# Substitutions in a minibinder against an HNH domain-containing protein

The binder covered one face of a helix and an adjoining loop on its target, an HNH domain-containing protein from Betaproteobacteria. This surface mixed hydrophobic side chains with charged groups and exposed backbone.

Target sequence: MTPEQFVKQFRWSLETFQVAREAQFRCVYCGHSFFDSVDAWTQFNVDHLRPGSAGERDERAENKVAACWTCNKLKSNFDPGEGVAEANRDDLIGIAKEFIEKARQVRNAKVVAMREASRKLI

Starting binder, a three-helix design of 66 residues: SIEEELEKFYKKAAKTGNQKALKDYARAAVFYRIYLKYAKKGEADSEKGKKALAVFEKFYDKLKKS

Here is the predicted structure of the unmutated complex.
């Protein structure tokens, strides 16, 4: 099946398909496959590696990766390239991934605390 | 060691909710690992090894001041 046949059959834009295909249809940060379930597919999103300043976001393909909504939310507006001259795409992904993994640990601790507190609600 | 100091900086940033420090940590940690990759090949003094070390030191210094 050609890329053109795929995008026509499943109603993808060609650009979005190329971003997802480059990521092997997985979140580049957590590695979860978007094809594992409806829930996994619902998580599919295109993340801008460098979010840019207001109104000046880089829309070129090299600034786009496939990422799940959870990782995108954890990344928030973090710019992995800020202050890092000449970082290549893989370096930027690695920095964002490290930040996301640590942000996830912080969020997990809060979720655990809320769960314990909820058991004590009157 | 550098790894131990980075872990201390992460734990402090996580405890205090210091988002700037978490960002600086992520940059420092990744470039330290890149530097070590070149150093293990005997290429610490290469252009890429020197650049990785410089980026690491920039963000490591920021962590020490935070």
């Amino acid at each position: 099946m050609t890329p053109e046949q795929f995008v026509k059959q499943f109603r993808w834009s060609l650009e979005t398909f190329q971003v997802a295909r480059e990521a092997q249809f997985r979140c580049v940060y957590c590695g979860h496959s978007f094809f594992d379930s409806v829930d996994a597919w619902t998580q599919f999103n295109v993340d801008h590696l460098r979010p840019g300043s207001a109104g000046e976001r880089d829309e070129r393909a090299e600034n786009k990766v496939a990422a799940c909504w959870t990782c995108n939310k954890l990344k928030s507006n973090f710019d992995p390239g800020e202050g890092v001259a000449e970082a290549n795409r893989d370096d930027l992904i690695g920095i964002a991934k490290e930040f996301i993994e640590k942000a996830r640990q912080v969020r997990n601790a809060k979720v655990v605390a809320m769960r314990e507190a909820s058991r004590k609600l009157i | 060691s550098i790894e131990e100091e980075l872990e201390k900086f992460y734990k402090k940033a996580a405890k205090t909710g210091n988002q700037k420090a978490l960002k600086d940590y992520a940059r420092a940690a990744v470039f330290y690992r890149i530097y070590l990759k070149y150093a293990k090949k005997g290429e610490a003094d290469s252009e890429k090894g020197k650049k990785a070390l410089a980026v690491f030191e920039k963000f490591y210094d920021k962590l020490k001041k935070s």

All structures and outcomes here were predictions, untested by experiment.

The target's helix presented I95, E98, F99 and K102, and its loop contributed the stretch from F78 to A87. The binder met both with helix 2, flanked by helices 1 and 3. Residues numbered above 66 belong to the target. Each mutant was compared with its parent, the best design up to that point.

## Y10→K, Y25→D, K58→M

This triple mutant scored about level with the starting design. K10 kept contact with target K102 but lost the hydrogen bond to Q105. D25 exchanged contacts with E98 for a salt bridge to K102, and M58 gave up a hydrogen bond to the G83 backbone. Gains and losses may have cancelled, and the parent was retained.

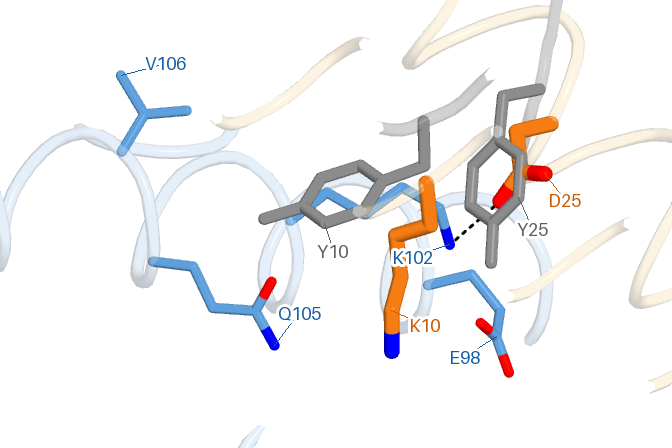
Y10→K and Y25→D near target E98, K102 and Q105, with old side chains gray, new ones orange and target residues blue. These views use one predicted model apiece and draw its polar contacts as dashes; a bond that most other predictions lack is treated as absent in the text.

## R27→Y, F31→Y, V55→A, F59→H

These substitutions in helices 2 and 3 were inferior by the score. Y27 still bonded to the target's D79 backbone but lacked arginine's polar links to E82. Although Y31 and H59 made new hydrogen bonds to the loop, the binder shifted, and Y25 and A26 lost hold of target E98.

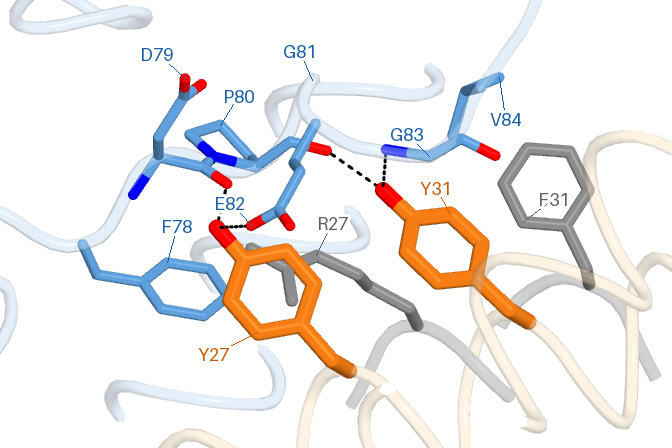
R27→Y and F31→Y against the target loop from F78 to V84.

## K23→V, A26→H, F31→W

Changing these helix 2 residues gave a far inferior score, and the mutant could not be placed reliably. A26 had sat against target E98 and F99, and F31 against V84, D91 and I95. Larger side chains may not have fitted there.

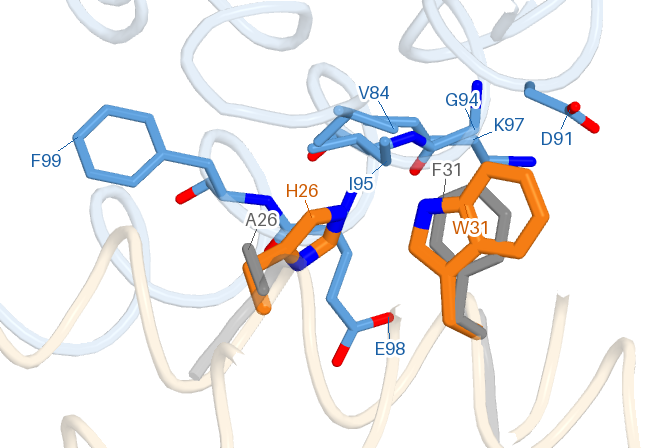
A26→H and F31→W, laid onto the parent's pose, near target V84, I95, E98 and F99.

## Y10→F, K15→E, Y60→L

This combination was superior by the score and became the parent. On helix 1, F10 gave up the hydrogen bond to target Q105 but kept K102 and added V106, a suitable neighbour for a nonpolar ring. Positions 15 and 60 made no lasting target contact, so F10 was the likeliest contributor, though it was not tested alone.

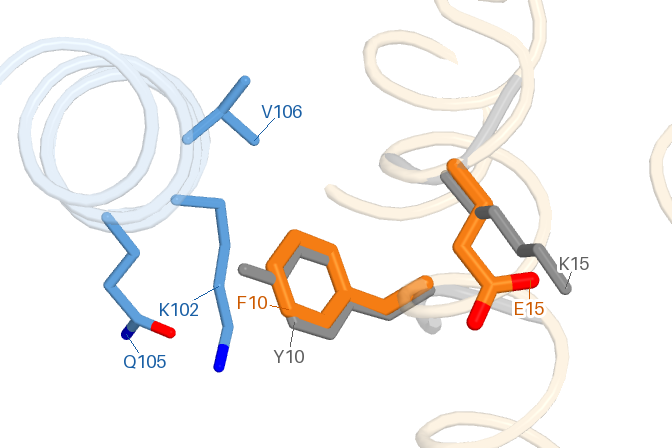
Y10→F and K15→E, with target K102, Q105 and V106.

## E7→H, R27→I, V30→K, V55→I

By the score, this mutant was far inferior. It had no dependable binding geometry. Isoleucine could not reproduce R27's side-chain hydrogen bonds to the target loop, and K30 put a charge where valine had touched target I95. Either could have contributed.

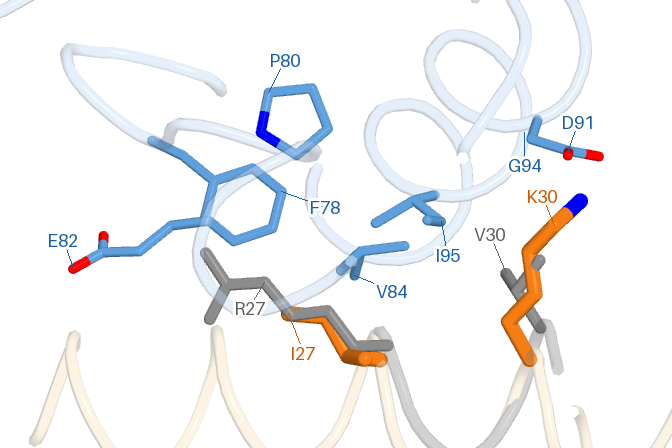
R27→I and V30→K near target F78, E82, V84 and I95.

## Y25→F, R27→L, F31→D

These helix 2 substitutions proved far inferior to the parent, leaving the binder's placement uncertain. F25 lacked the hydroxyl that had bonded to target E98, and L27 lacked arginine's hydrogen-bond donors. D31 brought a negative charge to a site beside target V84, I95 and D91, probably a poor match.

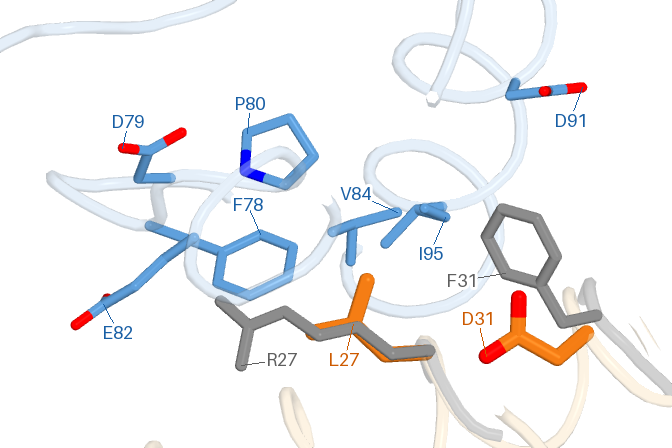
R27→L and F31→D, laid onto the parent's pose, near target D79, E82, D91 and I95.

## F10→Y, Q19→K, Y32→F, V55→F

The score rated this set far inferior. Y10 kept target V106 but no longer lay against K102, while K19 and F32 had no steady partners. F55 pressed on target E82 and G83, and R27 lost V84, suggesting that the added bulk disturbed the fit at the loop.

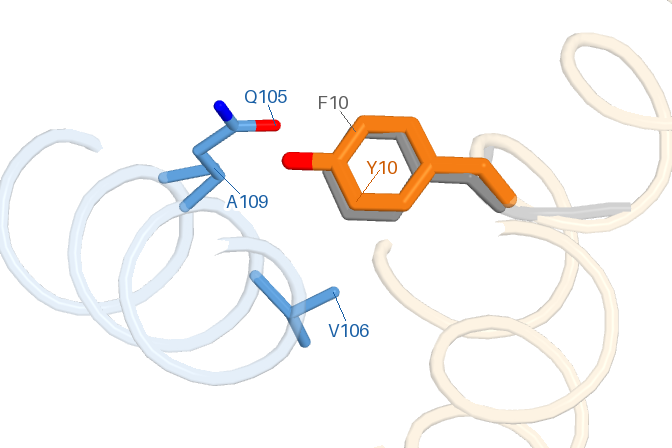
F10→Y near target Q105, V106 and A109, with the parent laid onto the mutant's pose.

## Q19→I, Y25→W, A26→R, R33→H

Together these gave a far inferior score. No trustworthy arrangement of the complex emerged. Arginine was probably too large for alanine's place against the target helix, and the substitutions at 25 and 33 removed groups that had bonded to target E98.

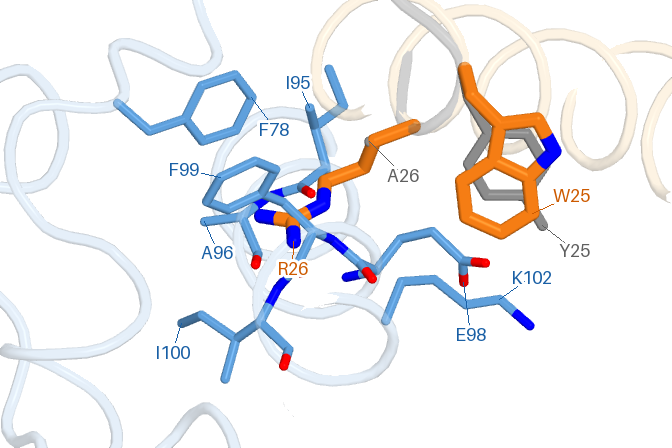
A26→R and Y25→W, laid onto the parent's pose, near target I95, E98, F99 and K102.

## F10→L, K23→Y, K48→E, K65→A

This mutant came out far inferior by the score. L10 only grazed target V106, Y23 kept F99 but lost F78, and E48 brought a like charge near E86. Binder R27 also lost its E82 salt bridge and V84 contact. The damage appeared to be spread across the interface, with A65 outside it.

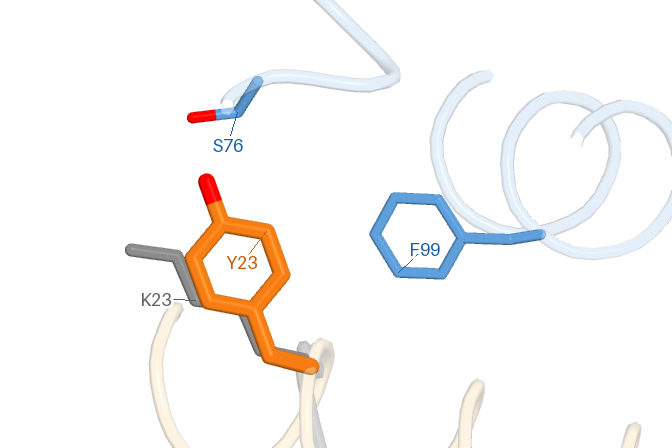
K23→Y near target S76 and F99, with the parent laid onto the mutant's pose.

## Y25→R, L36→K

The score found this pair superior, and both were carried forward. R25 replaced tyrosine's hydrogen bond to target E98 with a salt bridge, which plausibly outweighed having positive K102 nearby. K36 stayed out of the interface. Binder A29 gained contact with E98, as did V55 with E86, while F31 lost I95.

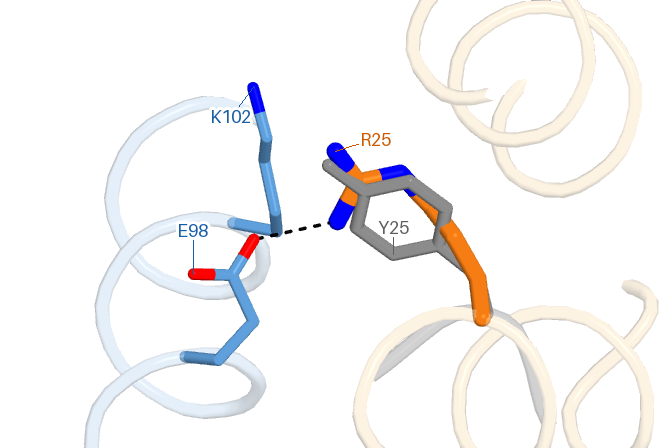
Y25→R beside target E98 and K102.

## K23→R, V30→A

This double mutant was inferior to the new parent. R23 kept target F78 but lost F99, and the smaller A30 kept I95 but lost G94. A salt bridge from binder K51 to target E86 apparently did not make up for these losses.

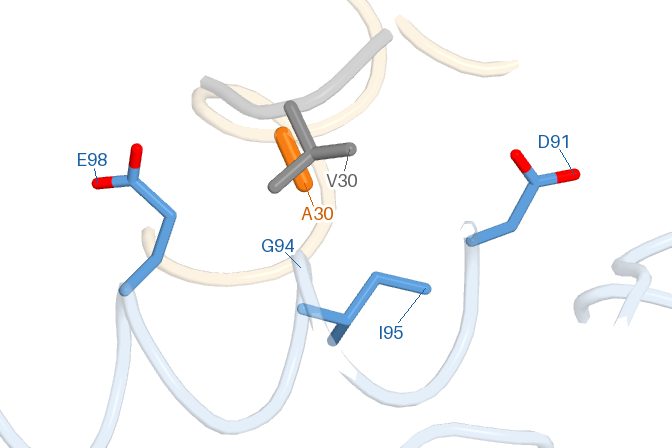
V30→A near target D91, G94, I95 and E98.

## F10→E, L22→N, R27→K

An inferior score followed these substitutions. E10 abandoned the ring's contacts with target K102 and V106, and binder E7 lost its salt bridge to K102. N22 gained a hydrogen bond to the F99 backbone, and K27 preserved those to D79 and E82, making position 10 the likeliest cause.

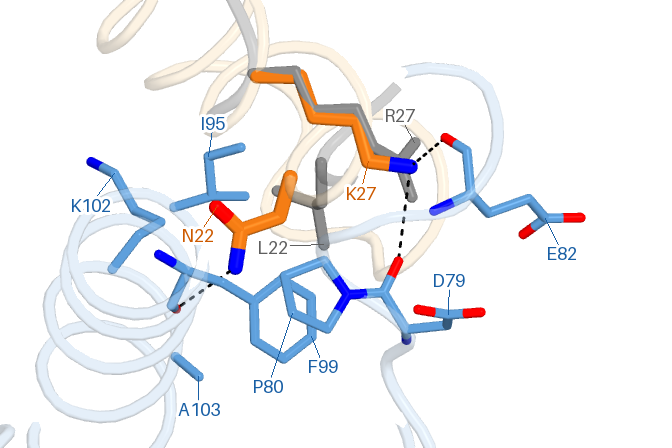
R27→K and L22→N near target D79, E82, F99 and K102.

## E3→D, K50→Q

These substitutions left the score essentially unchanged, and the parent stayed. Neither position, on helices 1 and 3 respectively, engaged the target consistently before or after.

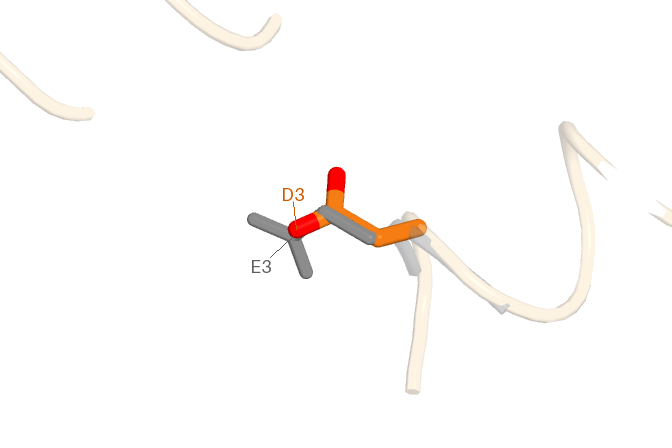
E3→D, with no target residue close enough to be drawn.

## F10→Y, A21→E, F31→Y, V55→K

This mutant was far inferior by the score and could not be positioned with confidence. It added hydroxyls to rings that had rested on target V106 and V84, and charges at 21 and 55. Y10 had been tolerated at the start, and K55 might have suited target E86, so the contacts offered no clear explanation.

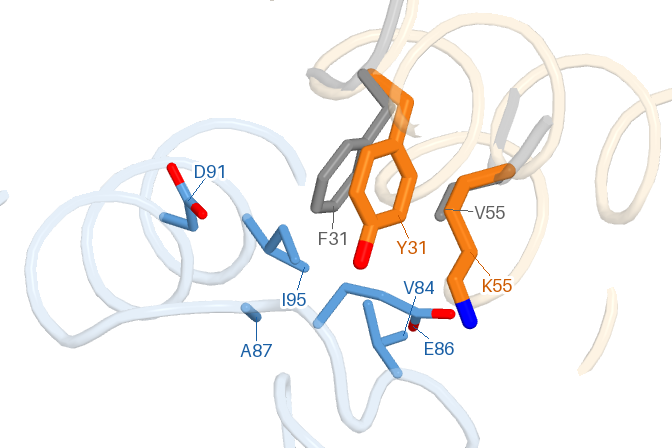
F31→Y and V55→K, laid onto the parent's pose, near target V84, E86, A87 and D91.

## A21→M, K23→E, A39→V, D45→N

With these substitutions the binder was superior by the score and became the parent. E23 lay against target F78 and F99 as lysine had, presumably through its aliphatic stem. The other substituted residues had no steady target partners, and the contacts did not explain the gain.

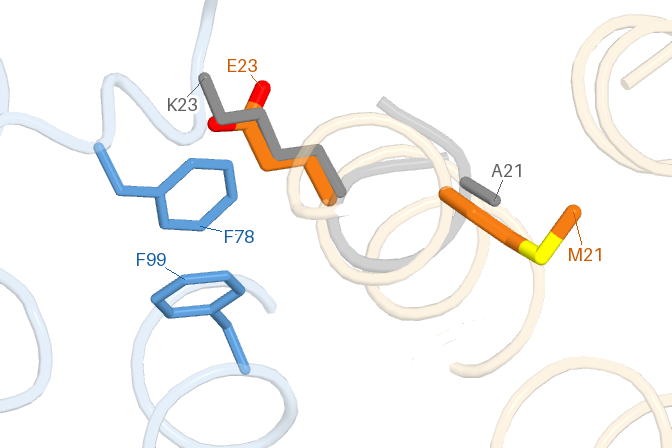
K23→E and A21→M, with target F78 and F99.

## A14→V, A26→L, R27→F

Against that parent, this mutant scored far inferior, with no reliable placement. L26 probably crowded target I95, E98 and F99, while F27 could not supply arginine's hydrogen bonds to the loop. A14 had only brushed target V106.

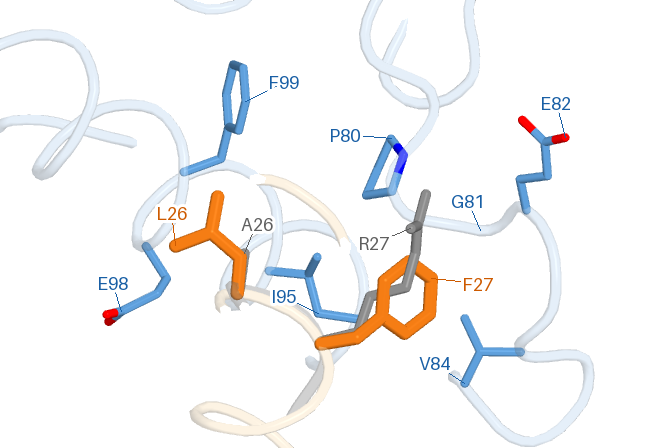
R27→F and A26→L, laid onto the parent's pose, near target E82, V84, I95 and F99.

## The final design and what the target wanted

The best design combined Y10→F, K15→E, A21→M, K23→E, Y25→R, L36→K, A39→V, D45→N and Y60→L. It was far superior to the start by the score, with a confidently predicted interface.

Final sequence: SIEEELEKFFKKAAETGNQKMLEDRARAAVFYRIYKKYVKKGEANSEKGKKALAVFEKFLDKLKKS

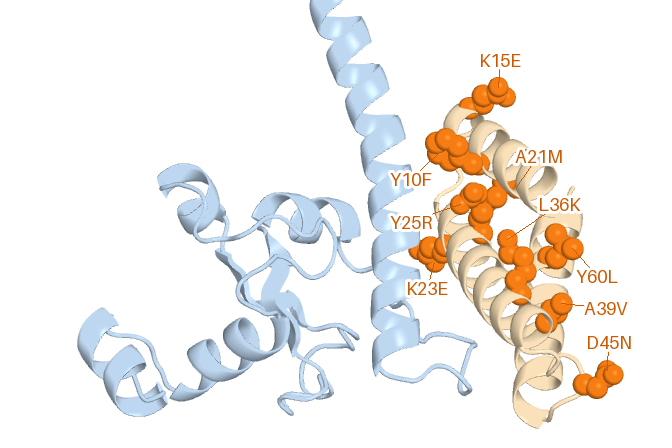
The final complex, with the target pale blue, the binder pale orange and side chains that differ from the start as orange spheres.

The predictions favored an interface carried by helix 2, although grouped substitutions left each preference an inference. Small residues at binder 26 and 29 and valine at 30 fitted against the target helix. R27 bonded to the loop backbone, R25 and R33 paired with target E98, and either lysine or glutamate at 23 spanned F78 and F99. Phenylalanines at 10 and 31 covered the patches around target V106 and V84, while V55, K58 and F59 held the loop from helix 3.

The predictions argued against enlarging A26, replacing R27 or F31, or shrinking or charging V30: every mutant carrying such a substitution was inferior to its parent.